The site on this archaeal HEPN domain-containing protein posed a problem of mixed chemistry. Its largely helical surface set aliphatic and aromatic side chains among amides, acids and lysines, so a binder had to cover nonpolar groups without stranding their polar neighbours. All structures and effects on binding described here were computed by a predictive model, not measured.

Target sequence: MIVEKAREWLKKAETDLKVANILIREGIYDYSLFHSQQAVEKYLKAFLTYHNKPFGKTHNIPLLLSLCAEIDQSFEDLLKLDFSILFPLGVTIRYPIGREVTEDEAKEAIEIAEKVREFILRKTG

Starting minibinder sequence: GVNEEEIVEAMEYILEDMEELIEDLEEEVEETGDEDLKYQLIEYKKMYKKFKEEFAKIEKMFEAGEPLSKYLGPKGFLGKLVKTYARLYMLLQ

This is the structural model for those sequences.
């Protein structure tokens, strides 16, 4: 079922966000940022799944965002926002990022993932 | 501190998602015949098995009410697990 598959993506995204918060407490900031990226990816996949829009096996967040915008143009507002902290890895997720991630950077990434979460939940509820 | 139940749940989640990524890597090896990916698949399967075995011990300790502190932090089991998961994820990009 499409709705059940979308809920599966949402549950995974929620868990990635929980993992990101746990990793900050454990002092593992670079992988906390990575799990924030994972959460964003899975929230976008949840939206696409909810609308029966195929995306293949991609992990490319900019591509996923553009696919979402094809369904709902309000995602263009999301594209204007500060995804730069999630994309120190560029268009693809390239981990490790070649420098130390700070606690503040990991927290900022969580905040962005939470904004995406709120946006997606309004669109899939 | 951090709720140990939440940490155990996080470890289990990461292991489940790692298994899915290994399945994806298996499919890519079959589709491409890439010998380098085949070597890496073998290594990730070995690492996954070791993580599963260690996690089983951690679960038993948690169920017995024993402290999990030695498995935490960047150099403990959790840090090693998330590092390995991220490397596997990046391989599939």
């Amino acid at each position: 079922m499409i709705v059940e598959k979308a809920r599966e993506w949402l549950k995974k995204a929620e868990t990635d966000l929980k993992v990101a918060n746990i990793l900050i407490r454990e002092g593992i900031y670079d992988y906390s940022l990575f799990h924030s990226q994972q959460a964003v990816e899975k929230y976008l996949k949840a939206f696409l799944t909810y609308h029966n829009k195929p995306f293949g096996k991609t992990h490319n967040i900019p591509l996923l965002l553009s696919l979402c915008a094809e369904i709902d143009q309000s995602f263009e507002d999301l594209l204007k926002l500060d995804f730069s902290i999630l994309f120190p890895l560029g268009v693809t997720i390239r981990y490790p990022i070649g420098r130390e991630v700070t606690e503040d950077e990991a927290k900022e990434a969580i905040e962005i993932a939470e904004k995406v979460r709120e946006f997606i939940l309004r669109k899939t509820g | 501190g951090v709720n140990e139940e939440e940490i155990v749940e996080a470890m289990e989640y990461i292991l489940e998602d790692m298994e899915e990524l290994i399945e994806d890597l298996e499919e890519e090896v079959e589709e491409t015949g890439d010998e380098d990916l085949k070597y890496q698949l073998i290594e990730y399967k070995k690492m996954y098995k070791k993580f599963k075995e260690e996690f089983a011990k951690i679960e038993k300790m948690f169920e017995a009410g024993e402290p999990l502190s030695k498995y935490l932090g960047p150099k403990g089991f959790l840090g090693k697990l998330v590092k390995t998961y991220a490397r596997l994820y990046m391989l599939l990009q």

In the starting model, binder helix 1 ran past target Lys12, Asp16 and Lys42, while helix 3 lay against target Leu23, Tyr31, Phe34 and Gln38. Each variant was compared with the parent, meaning the best design up to that point. Mutations always refer to the binder.

## Variant 1: E6D

With E6D, recognition of the target was predicted to improve. Glu6, in binder helix 1, had only grazed target Ile22 and Arg25, whereas Asp6 packed against target Lys18 and formed a salt bridge with it. Since the charge was unchanged, the shorter side chain presumably placed its carboxylate better. This variant became the parent.

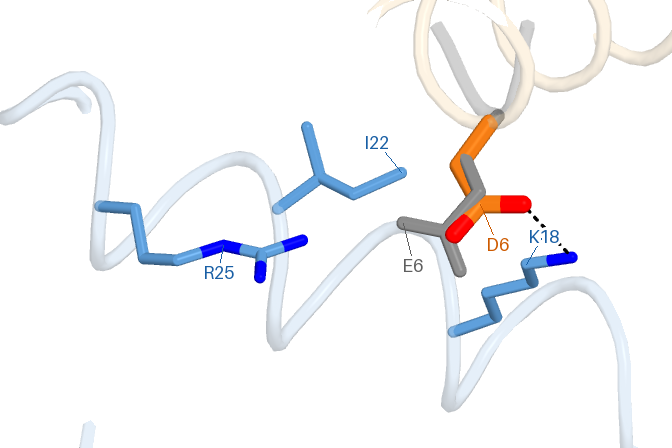
E6D near target Lys18, Ile22 and Arg25, with the old side chain gray, the new one orange and target residues blue. Throughout, dashed lines are the polar contacts of just the one model drawn; only those that persist from model to model count as bonds in the text.

## Variant 2: Y89F

Turning to Y89F, modelled binding was about the same, and the parent was retained. Tyr89, in binder helix 3, had packed on target Phe34, Gln38 and His59 and hydrogen-bonded to Gln38, Glu41 and His59. Phenylalanine kept the packing without the hydrogen bonds, suggesting that the hydroxyl was dispensable.

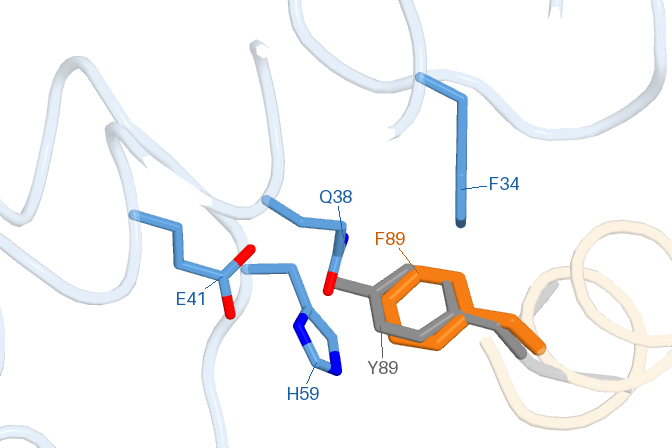
Y89F beside target Phe34, Gln38, Glu41 and His59.

## Variant 3: K83E/Y89R

K83E/Y89R probably impaired binding, according to the prediction, and was dropped. Binder Glu83 rested on target Tyr31 as lysine had. Binder Arg89 gained a salt bridge to target Glu41, but lost packing on Gln38 and His59 and brought positive charge close to Lys42. Helix 1 also lost its salt bridges to target Lys12 and Lys42. Neither mutation could be blamed individually.

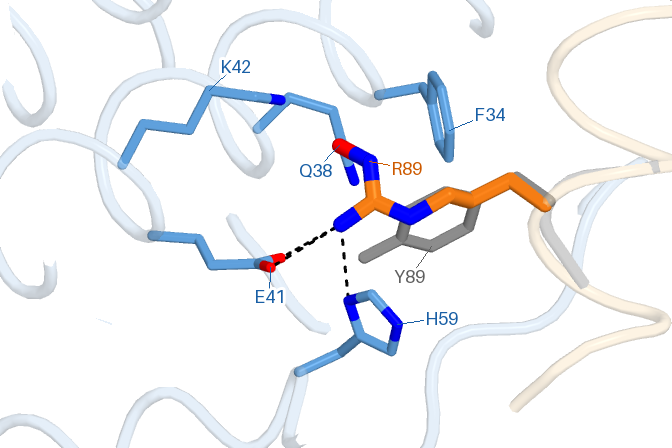
Y89R beside target Phe34, Gln38, Glu41, Lys42 and His59.

## Variant 4: K83M/Y89L

The affinity of K83M/Y89L was estimated to be far below the parent's. No reliable placement on the target emerged, so new contacts could not be assessed. Leucine may have been a poor substitute for the flat ring against target Phe34, but the change beside target Tyr31 confounded that reading.

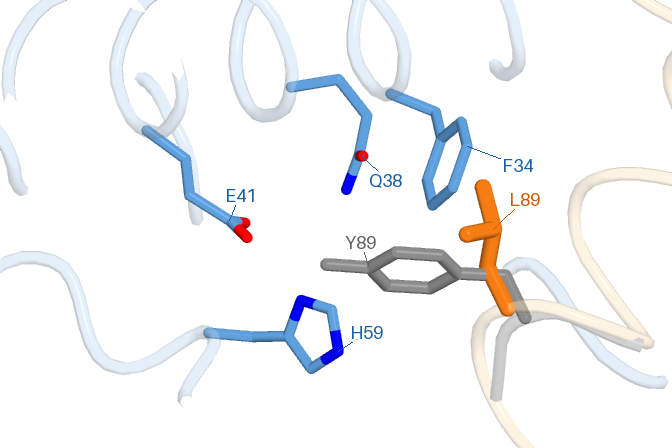
Y89L with target Phe34, Gln38, Glu41 and His59.

## Variant 5: Y89Q

Owing to Y89Q, the predicted interaction was severely undermined. Glutamine only brushed target Phe34, His35, Gln38 and Lys42, reproducing neither the packing nor the hydrogen bonds of tyrosine. Binder Tyr13 also lost its hydrogen bond to the target Lys12 backbone. In this parent, a flexible amide apparently could not replace the ring.

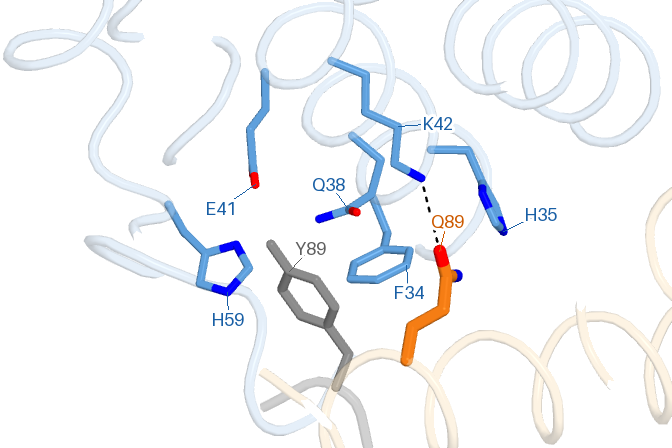
Y89Q among target Phe34, His35, Gln38, Glu41, Lys42 and His59.

## Variant 6: A10Y

The computed verdict on A10Y was much poorer binding. Ala10, in binder helix 1, had made only glancing contact with target Val19 and Ile22, and the tyrosine variant could not be docked with confidence. A long, rigid ring was plausibly too large for the space between the helices.

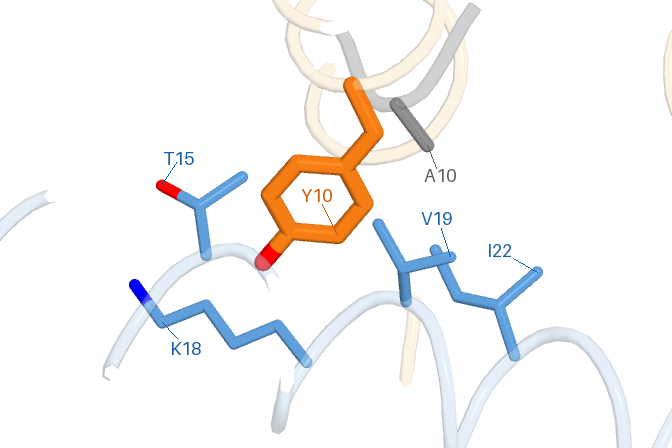
A10Y with target Thr15, Lys18, Val19 and Ile22.

## Variant 7: L72Y/V82Y

With L72Y/V82Y, recognition was predicted to deteriorate sharply. Leu72, in a binder loop, had packed on target Glu26, and Val82, in helix 3, on target Leu23 and Tyr31. The variant yielded no dependable model of the complex. Crowding by either tyrosine was a possible cause.

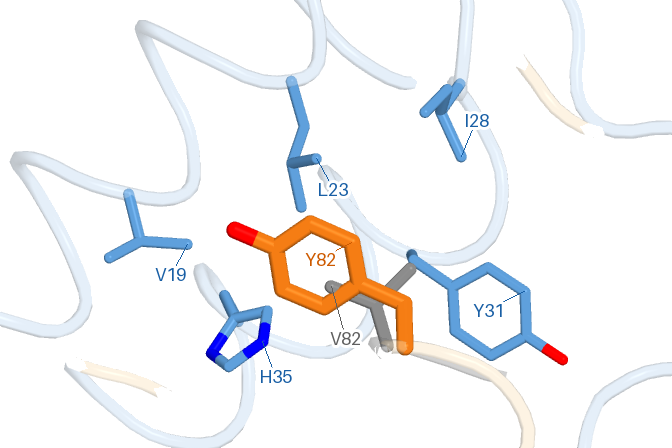
V82Y with target Val19, Leu23, Ile28, Tyr31 and His35.

## Variant 8: G79V

As for G79V, it hurt modelled binding. Gly79, in binder helix 3, had skimmed target Ile28, and valine merely skimmed Leu23 instead. Binder Leu72 and Pro74 lost their packing on target Glu26 and Ile28, despite new contacts elsewhere. The added bulk may have pushed this loop away.

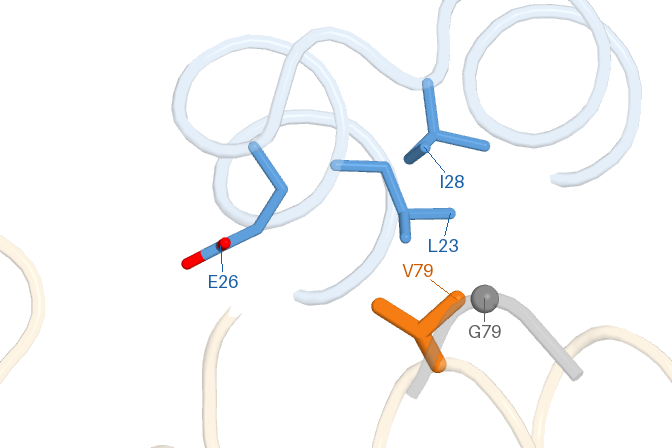
G79V near target Leu23, Glu26 and Ile28.

## Variant 9: D6F/V82I

D6F/V82I probably impaired binding severely, as predicted, and left the binding mode uncertain. Phenylalanine removed the carboxylate that had paired with target Lys18, while isoleucine enlarged a side chain already resting on target Leu23 and Tyr31. Either change could have been responsible.

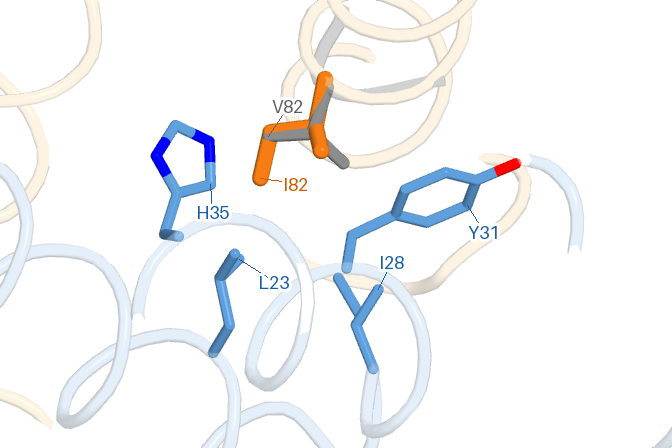
V82I laid onto the parent's pose, with target Leu23, Ile28, Tyr31 and His35.

## Variant 10: Y89M

The estimated affinity of Y89M was much lower than the parent's. Methionine still packed on target Phe34 and Gln38, but lost His59 and the hydrogen bonds, and binder Tyr13 let go of target Asp16. Given the tolerance of phenylalanine, this parent seemed to depend on ring shape more than on hydrophobicity alone.

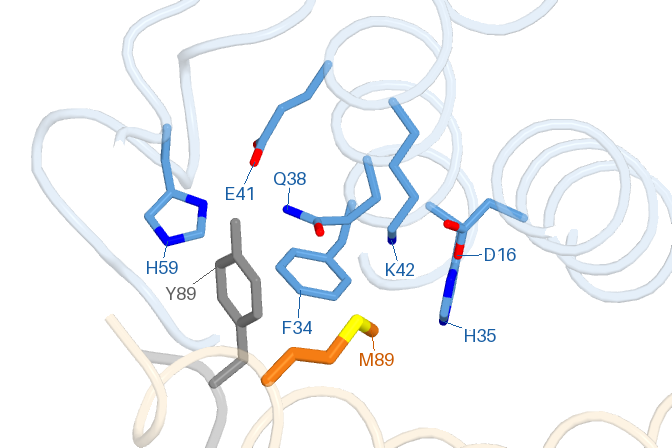
Y89M among target Asp16, Phe34, His35, Gln38, Glu41, Lys42 and His59.

## Variant 11: L78E

Through L78E, the modelled interaction was greatly weakened, and no credible complex was obtained. Leu78, in binder helix 3, had packed on target Leu23. A carboxylate there would probably give up water against a nonpolar surface, and might also be repelled by target Glu26.

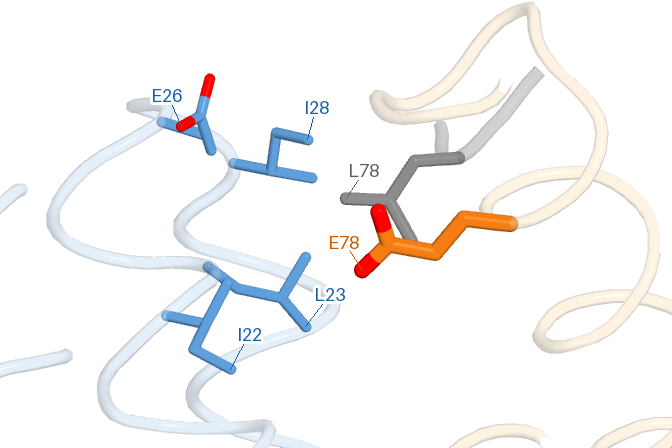
L78E with target Ile22, Leu23, Glu26 and Ile28.

## Variant 12: L72V/Y89E

For L72V/Y89E, the computed verdict was far worse binding, with no trustworthy pose. Valine shortened the loop residue that had reached target Glu26, and glutamate replaced the ring with an acid near target Glu41. Lost packing and charge repulsion were both plausible, but could not be separated.

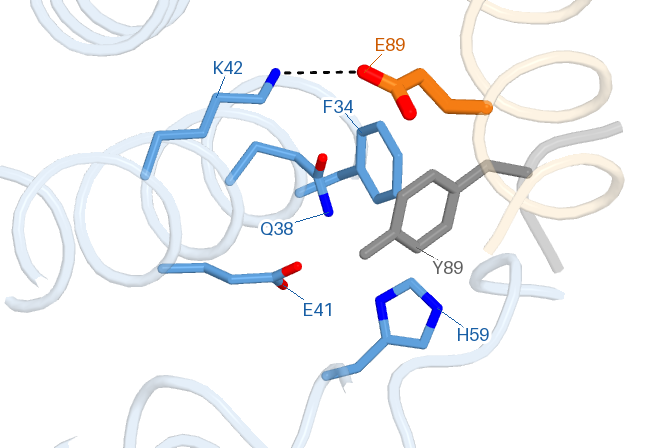
Y89E with target Phe34, Gln38, Glu41, Lys42 and His59.

## Variant 13: A10I/M90Y

On introduction of A10I/M90Y, recognition was predicted to improve. Binder Ile10 packed on target Lys18, Val19 and Ile22, apparently filling space that alanine had left open without the bulk of tyrosine. In helix 3, Met90 had rested on target Arg94, whereas Tyr90 also covered Phe34, Ile93 and Pro96 and hydrogen-bonded to Gln37. Binder Ile14 additionally met target Val19. The gain could not be apportioned, and both mutations entered the new parent.

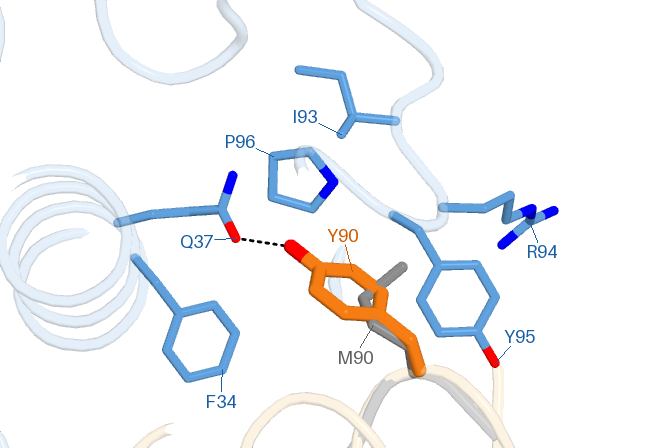
M90Y among target Phe34, Gln37, Ile93, Arg94, Tyr95 and Pro96.

## Variant 14: D6E

The reversion D6E hurt predicted binding and was not kept. Glutamate still packed on target Lys18 but lost the salt bridge. This mirrored variant 1 and supported the inference that side-chain length governed this ion pair.

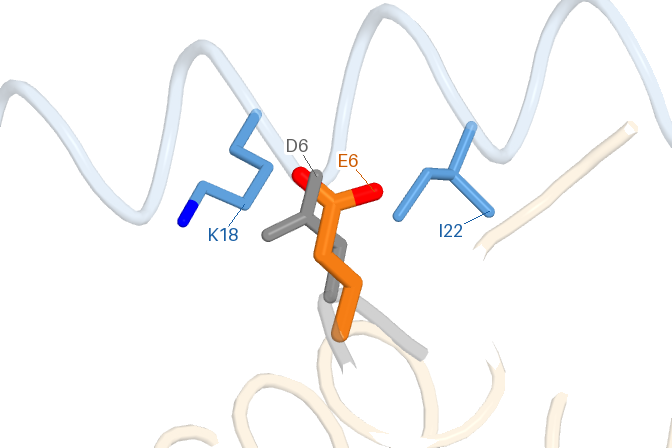
D6E near target Lys18 and Ile22.

## Variant 15: D17E/E23D

D17E/E23D probably improved binding, by the model's estimate, and became the parent. Binder Asp17, in helix 1, had by this stage been only loosely touching target Lys12 and Lys42, whereas the longer Glu17 formed salt bridges with both. Binder Tyr85 also gained a hydrogen bond to target Gln38. Binder position 23 made no persistent target contact before or after, so Glu17 was the likelier contributor, although it was not tested alone.

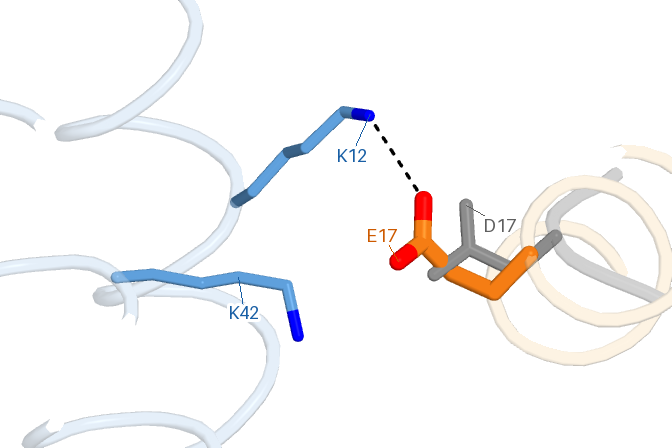
D17E with target Lys12 and Lys42.

## Variant 16: Y90I

The affinity of Y90I was estimated to be close to that of the parent, which was kept. Isoleucine gave up the packing on target Phe34 and Pro96 and the hydrogen bond to Gln37, only grazing Ile93 and Arg94. The contacts did not explain this tolerance, but binder Tyr90 appeared inessential in this background.

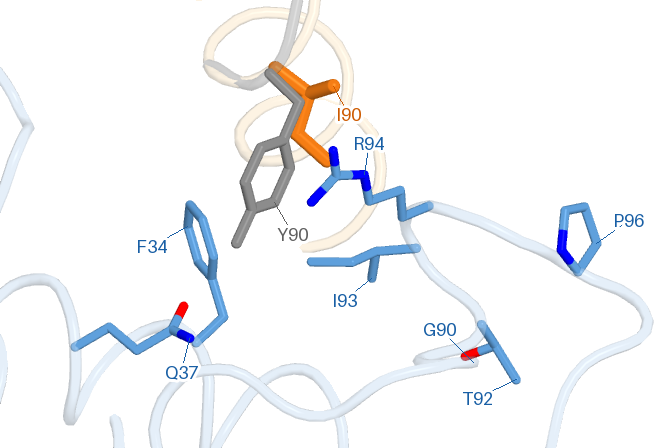
Y90I among target Phe34, Gln37, Gly90, Thr92, Ile93, Arg94 and Pro96.

## Variant 17: R87E/Y89S

Under R87E/Y89S, the predicted interaction was essentially undisturbed, and the parent remained. Binder position 87 had no lasting target contact with either charge. Binder Ser89 packed only on target Phe34, losing Gln38, Glu41 and His59. The contacts did not account for the contrast with earlier losses of this ring. The improved parent may have depended less on it, or serine or Glu87 may have had effects of their own.

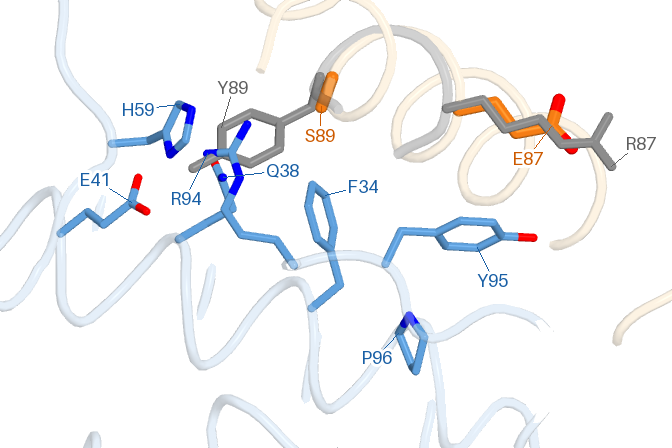
R87E/Y89S with target Phe34, Gln38, Glu41, His59, Arg94, Tyr95 and Pro96.

## Variant 18: P74R/A86P

The computed verdict on P74R/A86P was steady binding, and neither mutation was adopted. Arg74, in the binder loop, kept the packing on target Ile28 and added a salt bridge to Asp30. Binder Pro86 retained alanine's contacts with target Tyr31 and Phe34 and added Ile93. Proline's cost within a helix may have offset these additions.

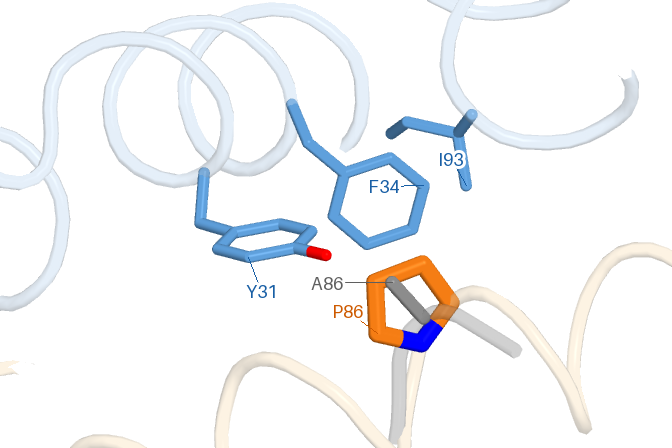
A86P beside target Tyr31, Phe34 and Ile93.

## Variant 19: I10V/Y85R

With I10V/Y85R, recognition was predicted to continue largely unaltered, so the parent stood. Binder Val10 preserved the packing on target Lys18, Val19 and Ile22. In helix 3, Arg85 stayed against target Phe34, exchanged tyrosine's hydrogen bond to Gln38 for one to His35, and paired with Asp16. Its proximity to target Lys42 may have cancelled the benefit of that salt bridge.

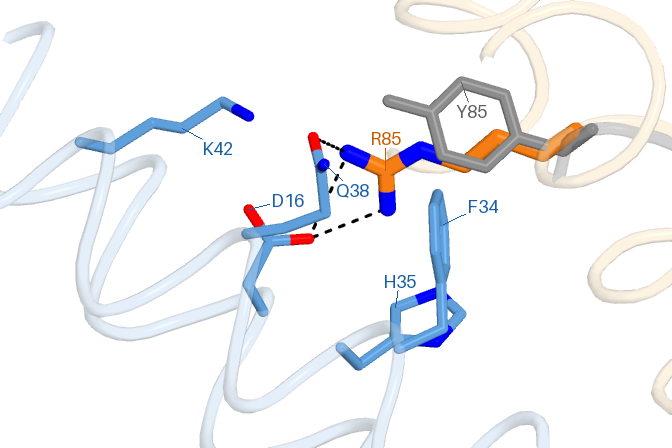
Y85R among target Asp16, Phe34, His35, Gln38 and Lys42.

## Final design and preferences of the site

The best design was variant 15, carrying E6D/A10I/D17E/E23D/M90Y. It was predicted to bind far better than the starting design, with a confidently modelled interface.

Final sequence: GVNEEDIVEIMEYILEEMEELIDDLEEEVEETGDEDLKYQLIEYKKMYKKFKEEFAKIEKMFEAGEPLSKYLGPKGFLGKLVKTYARLYYLLQ

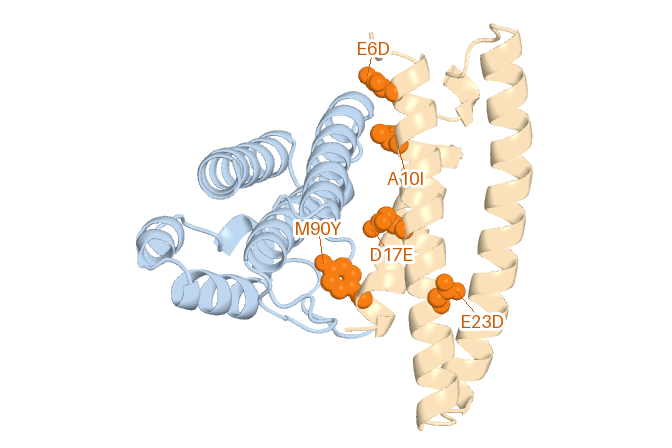
The final complex, with the target pale blue, the binder pale orange and side chains that differ from the start as orange spheres.

Along binder helix 1, the predictions favored acids of suitable length facing the target's lysines: aspartate at position 6 for Lys18 and, less certainly, glutamate at 17 for Lys12 and Lys42. Position 10 suited a compact branched residue, isoleucine or valine, against target Val19 and Ile22. Binder Tyr13, never mutated, lay on target Lys12, Thr15 and Asp16.

Along helix 3, the predictions favored nonpolar packing by binder Leu78 and Val82 around target Leu23, with glycine kept at 79. Tyrosine or phenylalanine was the safest choice at 89, against target Phe34, Gln38 and His59, although a later serine variant was tolerated. Binder positions 85 and 90 appeared more permissive. The predictions disfavored tyrosine at 10, an acid at 78, valine at 79 and flexible replacements for the ring at 89. Both variants with a larger residue at 82 also fared badly, though each carried another mutation.